# Editing a minibinder against a helix-turn-helix transcriptional regulator

The target is a helix-turn-helix transcriptional regulator from a Deltaproteobacteria bacterium.

Target sequence: MRASRSSVPLSAGPPSQAAEVIRKWRRRVGLTQEGLAQALSVTFSTVSRWENGHVLPSKLAWRALQQLAIELGCPLEDGAPEDGA

Starting binder: MSEEERRSRRYERLFRRFAKRLERRLDELAKEYGELSPEARKEAEEVRREYREFVKKGSKELKKMPVSEVERFLVRGIKILIKVARIRGRRRQ

Modelled complex:
């Protein structure tokens, strides 16, 4: 009984927790930060700042990441935090 | 077993996943060939050539590549996927 595959629309901007979503996804795919930067044609520093939470990706960058996730068959979303507090 | 061997096995799985996904995307593009402009058809043929080289090199050499070169090689596969998606997006204009 599988829930929806993607709850984030392609046209929406990044969620506030994009840092964790990107990091978990990148690791599932098996890329380093440099590899992801090259795949998206952004700098290593840009990917590093996204994953450290210092800056959100632009809408364009986020859309490119969503499209890449679709193409790879590795959805971005399921990196939601698991706080049982 | 070494950290290098575990990393190499991950890269091999990633390569097979990329190659299979890319083959499927290229097959879908081939079904849409008549909807492409002449320029987009040339791009599609070039991308298919890039795919064949990617698969050929990965199948023969991935296990022997230094780790530093493997990621750069796999990123080439990702860039081919992006090119296919862009060509397909333009056919819908």

Every structure and every verdict on binding here comes from prediction, not measurement.

## Trial 1: I82F and A85R

Together, I82F and A85R in the binder's third helix are predicted to boost binding, and this variant becomes the incumbent. The starting design cannot be placed reliably on the target, so there are no old contacts to compare.

The new R85 lies against target E71 and forms a salt bridge with it, using reach and charge that alanine lacks. F82 only grazes target A39, A64 and L68. The salt bridge is an appealing explanation, but neither edit is tested alone.

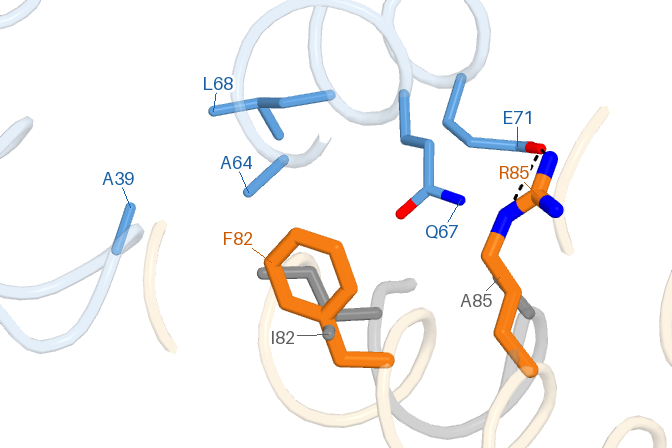
I82F and A85R, with old side chains in gray, new ones in orange, and target A39, A64, Q67, L68 and E71 in blue. These views use one predicted model apiece and draw its polar contacts as dashes; the discussion ignores those that don't recur across predictions.

## Trial 2: E71D and G89E

With binder edits E71D and G89E, the modelled interaction gets weaker, so the incumbent stays. Binder E71 hydrogen-bonds to target T32, including its backbone, and rests against T32 and G35. G89 has no lasting contact.

Aspartate keeps the charge on a shorter side chain, while G89E adds an acid. The variant has no dependable placement, leaving it unclear which change matters.

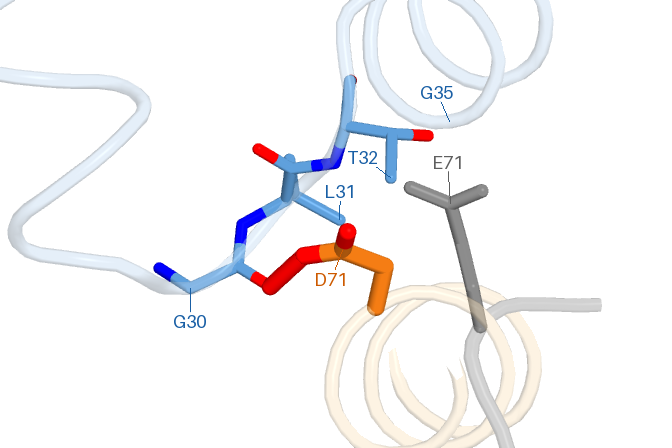
Binder edit E71D beside target G30, L31, T32 and G35.

## Trial 3: F18Y, V67P and E71D

The combination of F18Y, V67P and E71D is favored by the calculation, and all three carry forward. In helix 1, Y18 keeps phenylalanine's packing against target L72 and adds a hydrogen bond to the backbone of target V29, as its new hydroxyl allows.

In helix 3, D71 retains the bonds to target T32 and gains one to the G35 backbone. Position 67 makes no persistent contact before or after. Elsewhere, binder R10 and R21 gain bonds to the backbones of target R27 and I70, respectively, and binder L14 settles against target G30. Helix 1 appears better seated, though no single edit can claim the credit.

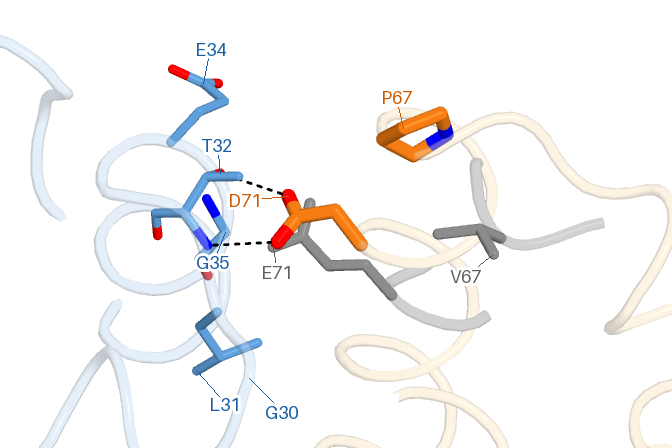
E71D and V67P, shown with target G30, L31, T32, E34 and G35.

## Trial 4: Y18K, D71N and I78D

Y18K, D71N and I78D are predicted to be strongly deleterious as a set and are discarded. In the incumbent, I78 on helix 3 sits in a hydrophobic patch formed by target L31, A39, L68 and L72, where burying an aspartate is probably costly.

Lysine also removes the Y18 ring from target L72, and asparagine takes away the charge beside target T32. Any of these could contribute to the loss of a credible binding pose.

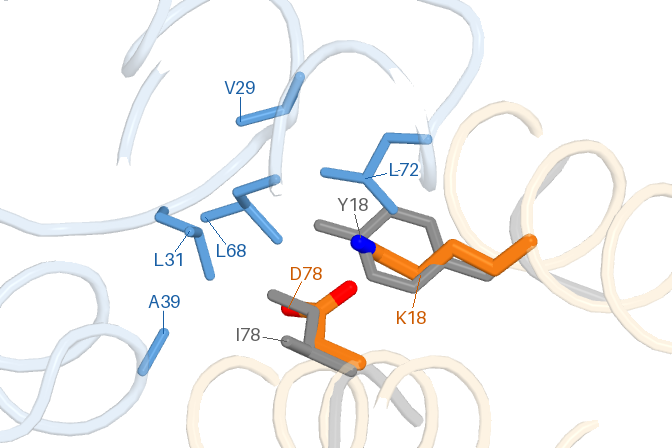
I78D and Y18K overlaid on the earlier design's pose, with target V29, L31, A39, L68 and L72.

## Trial 5: D71T and L74Q

Pairing D71T with L74Q makes the modelled interaction much weaker, and neither is kept. The variant finds no reliable position on the target.

Branched, uncharged threonine may fail to reproduce the hydrogen bonds from D71 to target T32 and G35. Glutamine, meanwhile, puts a polar amide where L74, one turn along helix 3, covers the target's loop residue G30. The two effects cannot be separated.

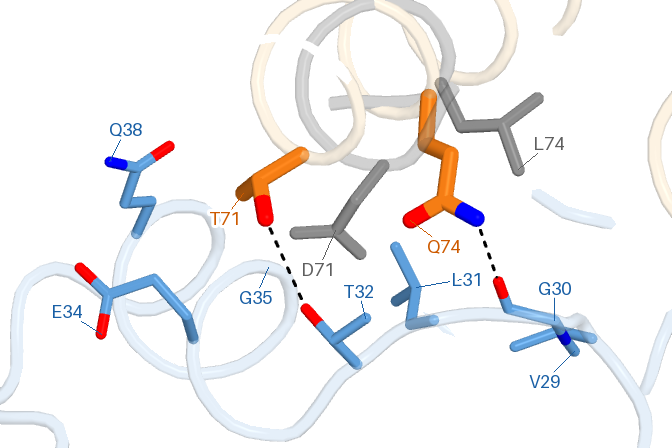
D71T and L74Q with target residues including G30, T32 and G35.

## Trial 6: R25K and G77A

R25K with G77A is predicted to be neutral, which leaves the incumbent in place. R25 in helix 1 forms a salt bridge with target E71, whereas K25 merely brushes it. Neither glycine nor alanine at binder position 77 engages the target consistently. This second salt bridge to target E71 therefore looks dispensable.

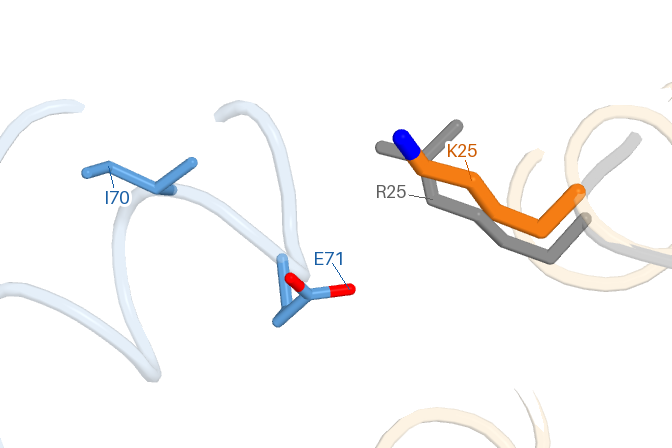
R25K beside target I70 and E71.

## Trial 7: Y18E, R21L and L74Y

Y18E, R21L and L74Y are together predicted to diminish binding sharply, so the incumbent stands. Binder R21 donates hydrogen bonds to the backbone of target I70 and E71, near a helix end, and lies against L72 and G73. A leucine side chain cannot make those bonds.

Y18E also puts a charge beside nonpolar target L72, and L74Y adds bulk over target G30. With no trustworthy pose for the variant, all three remain suspects.

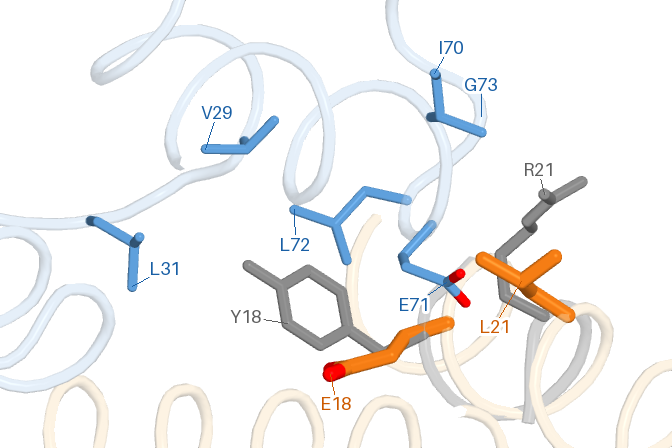
R21L and Y18E overlaid on the earlier design's pose, with target V29, L31 and I70 through G73.

## Trial 8: R17E, F82Y and R85L

The set R17E, F82Y and R85L is heavily disfavored by the calculation and is dropped. No convincing complex emerges, so only the old contacts offer clues.

Leucine cannot replace the salt bridge from R85 to target E71. F82Y adds a hydroxyl to a ring that now rests on hydrophobic target L68. R17E reverses a helix 1 charge that only skims target L72 and C74. Losing the salt bridge is a plausible cause, but it is not isolated.

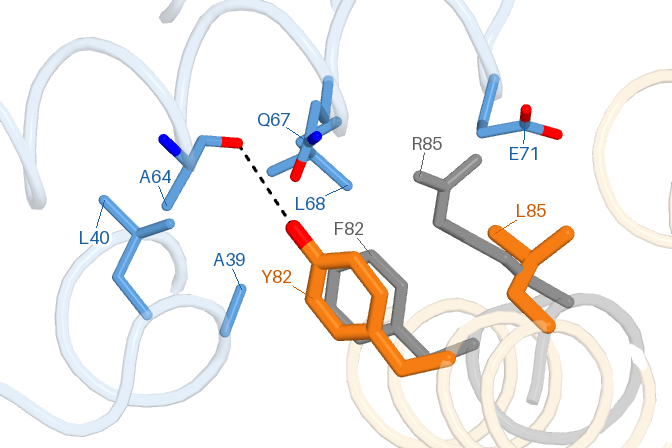
F82Y and R85L with target A39, L40, A64, Q67, L68 and E71.

## Trial 9: L14D and D71Q

After L14D and D71Q, predicted binding is about the same, and the incumbent is retained. L14 in helix 1 packs against target V29 and G30, while D14 makes only glancing contact there. Q71 keeps the hydrogen bonds to target T32, exchanges the G35 backbone bond for one to G30, and adds packing against L31.

Binder K79 also gains a bond to the target Q38 backbone, while binder L74 loses contact with G30. Gains and losses may cancel. At least in this setting, binder position 71 does not need a negative charge.

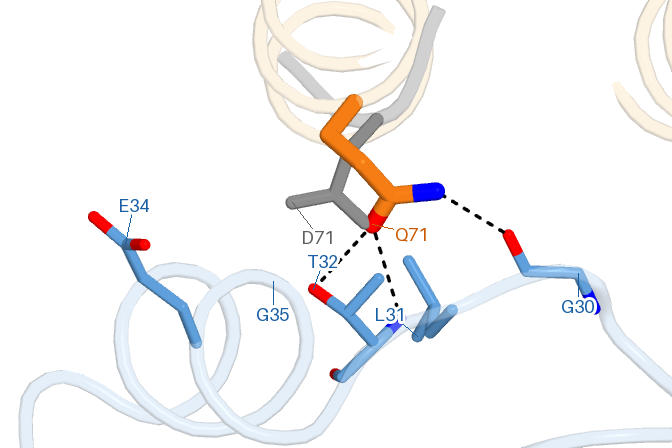
D71Q beside target G30, L31, T32, E34 and G35.

## Trial 10: V75Q, I78M and L81V

Making V75Q, I78M and L81V in helix 3 greatly weakens the modelled interaction, and none carries forward. In the incumbent, V75 lies against target G35, I78 fills the hydrophobic patch, and L81 leans on target E71.

Glutamine is longer and more polar than valine, methionine is more flexible than isoleucine, and valine has less reach than leucine. Together they probably spoil the fit of this helix face, although the variant's placement is too uncertain to show how.

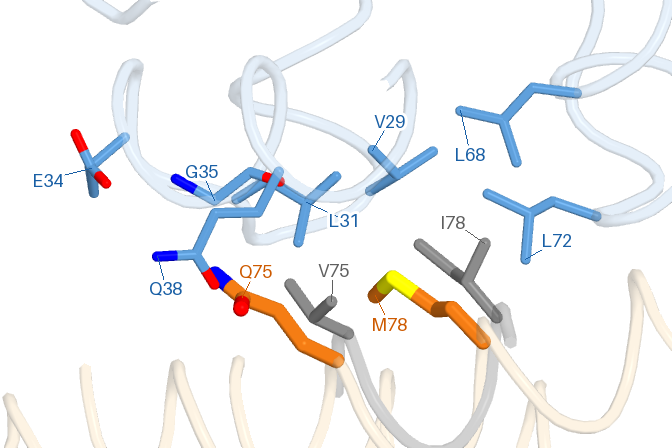
I78M and V75Q overlaid on the earlier design's pose, with target residues including L31, G35, L68 and L72.

## Trial 11: R7K, Y18F and R85V

Combining R7K, Y18F and R85V is predicted to be highly deleterious, so the incumbent is unchanged. R7 has no regular target partner, but Y18F removes the hydroxyl that can bond to the target V29 backbone, and R85V removes the charge paired with target E71.

The variant has no well-defined pose. The trial 1 design has one despite carrying F18, which casts more suspicion on R85V or on the combination.

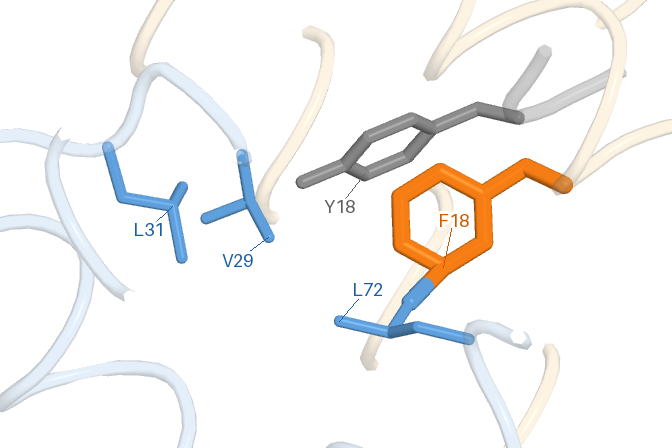
Y18F with target V29, L31 and L72.

## Trial 12: R10Y and R25W

R10Y and R25W, both in helix 1, bring a large drop in predicted binding and are set aside. R10 hydrogen-bonds to the backbone of target R27, and R25 pairs with target E71. With aromatic rings in their place, the binder no longer docks reliably.

Trial 6 suggests that the R25 salt bridge is expendable, so likelier causes are the lost R10 bond, tryptophan's bulk or the removal of two positive charges.

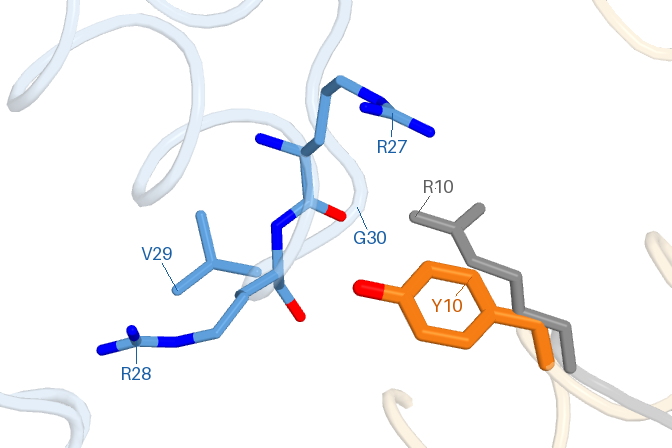
R10Y overlaid on the earlier design's pose, with target R27, R28, V29 and G30.

## Trial 13: V70F and G89E

With V70F and G89E, the modelled interaction gets much stronger, giving a new incumbent. Neither helix 3 position has a sustained target contact before or after, so the contacts do not explain the gain.

Phenylalanine might improve packing within the binder, and glutamate generally suits a helix better than glycine. However, G89E is also part of the disfavored pair in trial 2, so it cannot be assumed to help alone.

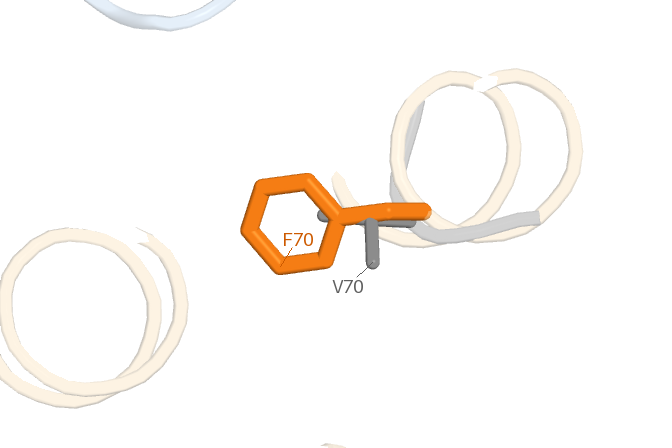
V70F, with no target residue near enough to be drawn.

## Trial 14: L74Y and R85H

The pair L74Y and R85H is strongly disfavored by the calculation and is not adopted. Tyrosine may be too large for the spot where L74 meets target G30. Histidine is shorter than arginine and mostly uncharged at neutral pH, making it a poor salt-bridge partner for target E71. Both readings are tentative, since the variant lacks a reliable pose.

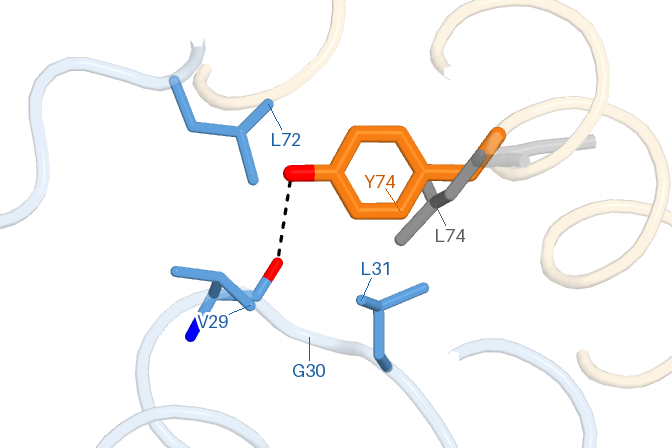
L74Y beside target V29, G30, L31 and L72.

## Trial 15: I78L and R85K

I78L and R85K are predicted to diminish binding greatly, and the incumbent holds. Both edits preserve chemical class, yet the binder's placement becomes uncertain.

Leucine branches differently from isoleucine and may fit less well among target L31, A39, L68 and L72. Lysine keeps the charge facing target E71 but lacks arginine's reach and flat guanidinium group. Shape seems to matter at one or both positions.

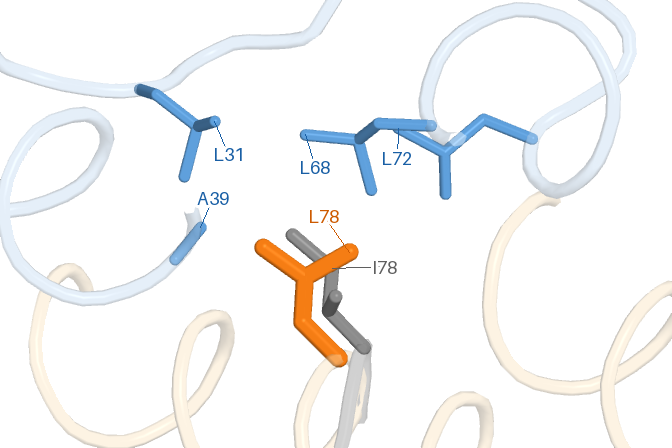
I78L with target L31, A39, L68 and L72.

## Trial 16: R25K, R48K and S59R

R25K, R48K and S59R leave the modelled interaction essentially unchanged and are not carried forward. In this incumbent, R25 no longer holds a steady contact with the target, and K25 makes none either. The same is true of both the old and new residues at positions 48 and 59 in helix 2, which fits the neutral result.

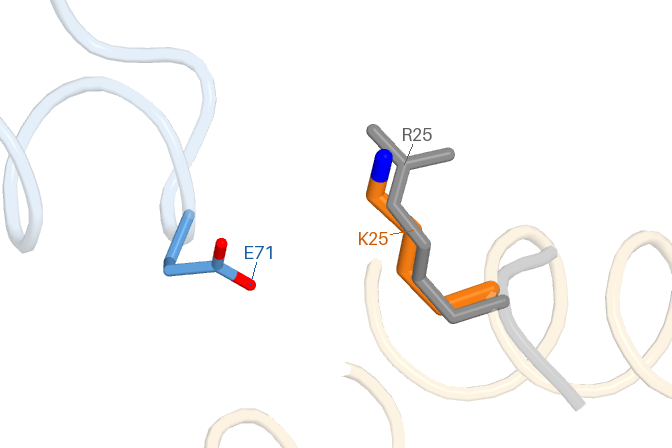
R25K shown with target E71.

## The resulting design and what the target wants

The best design overall comes from trial 13 and is predicted to bind far better than the start, with a confidently modelled interface. It carries F18Y, V67P, V70F, E71D, I82F, A85R and G89E.

Final binder: MSEEERRSRRYERLFRRYAKRLERRLDELAKEYGELSPEARKEAEEVRREYREFVKKGSKELKKMPPSEFDRFLVRGIKILFKVRRIRERRRQ

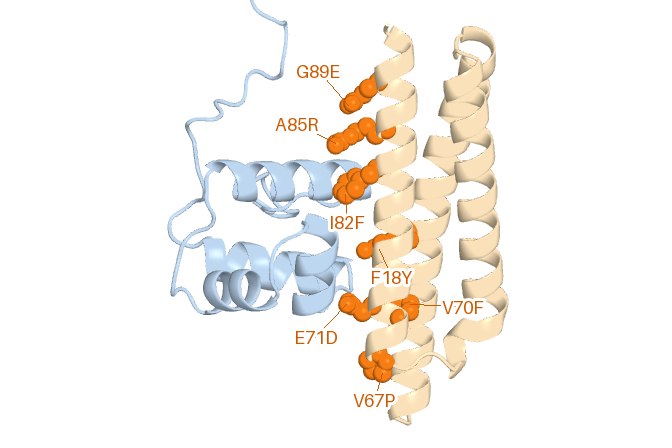
The whole final complex, with the target pale blue, the binder pale orange and side chains that differ from the start as orange spheres.

The predictions favor a closely fitting nonpolar face on binder helix 3. I78 occupies the patch of target L31, A39, L68 and L72, with F82 against target L68 and E71. Aliphatic L74 and V75 cover target G30 and G35. Polar contacts flank this face: arginine at binder position 85 pairs with target E71, and position 71 hydrogen-bonds around target T32, with aspartate retained and glutamine tolerated alongside L14D.

On helix 1, the favored side chains donate hydrogen bonds to the target's backbone: R10 to R27, Y18 to V29, and R21 to I70 and E71. Y18 and R21 also cover target L72. Binder L14 adds packing but appears more forgiving, and the R25 salt bridge looks optional. F70 and E89 are worth keeping as a pair despite lacking steady contacts.

The calculations argue against charged or polar residues on the nonpolar face, charge at position 18, tyrosine at 74, and replacing the arginines at 10, 21 and 85. Even conservative swaps at 78 and 85 are disfavored together. Because every trial combines edits, each of these single-position preferences remains an inference.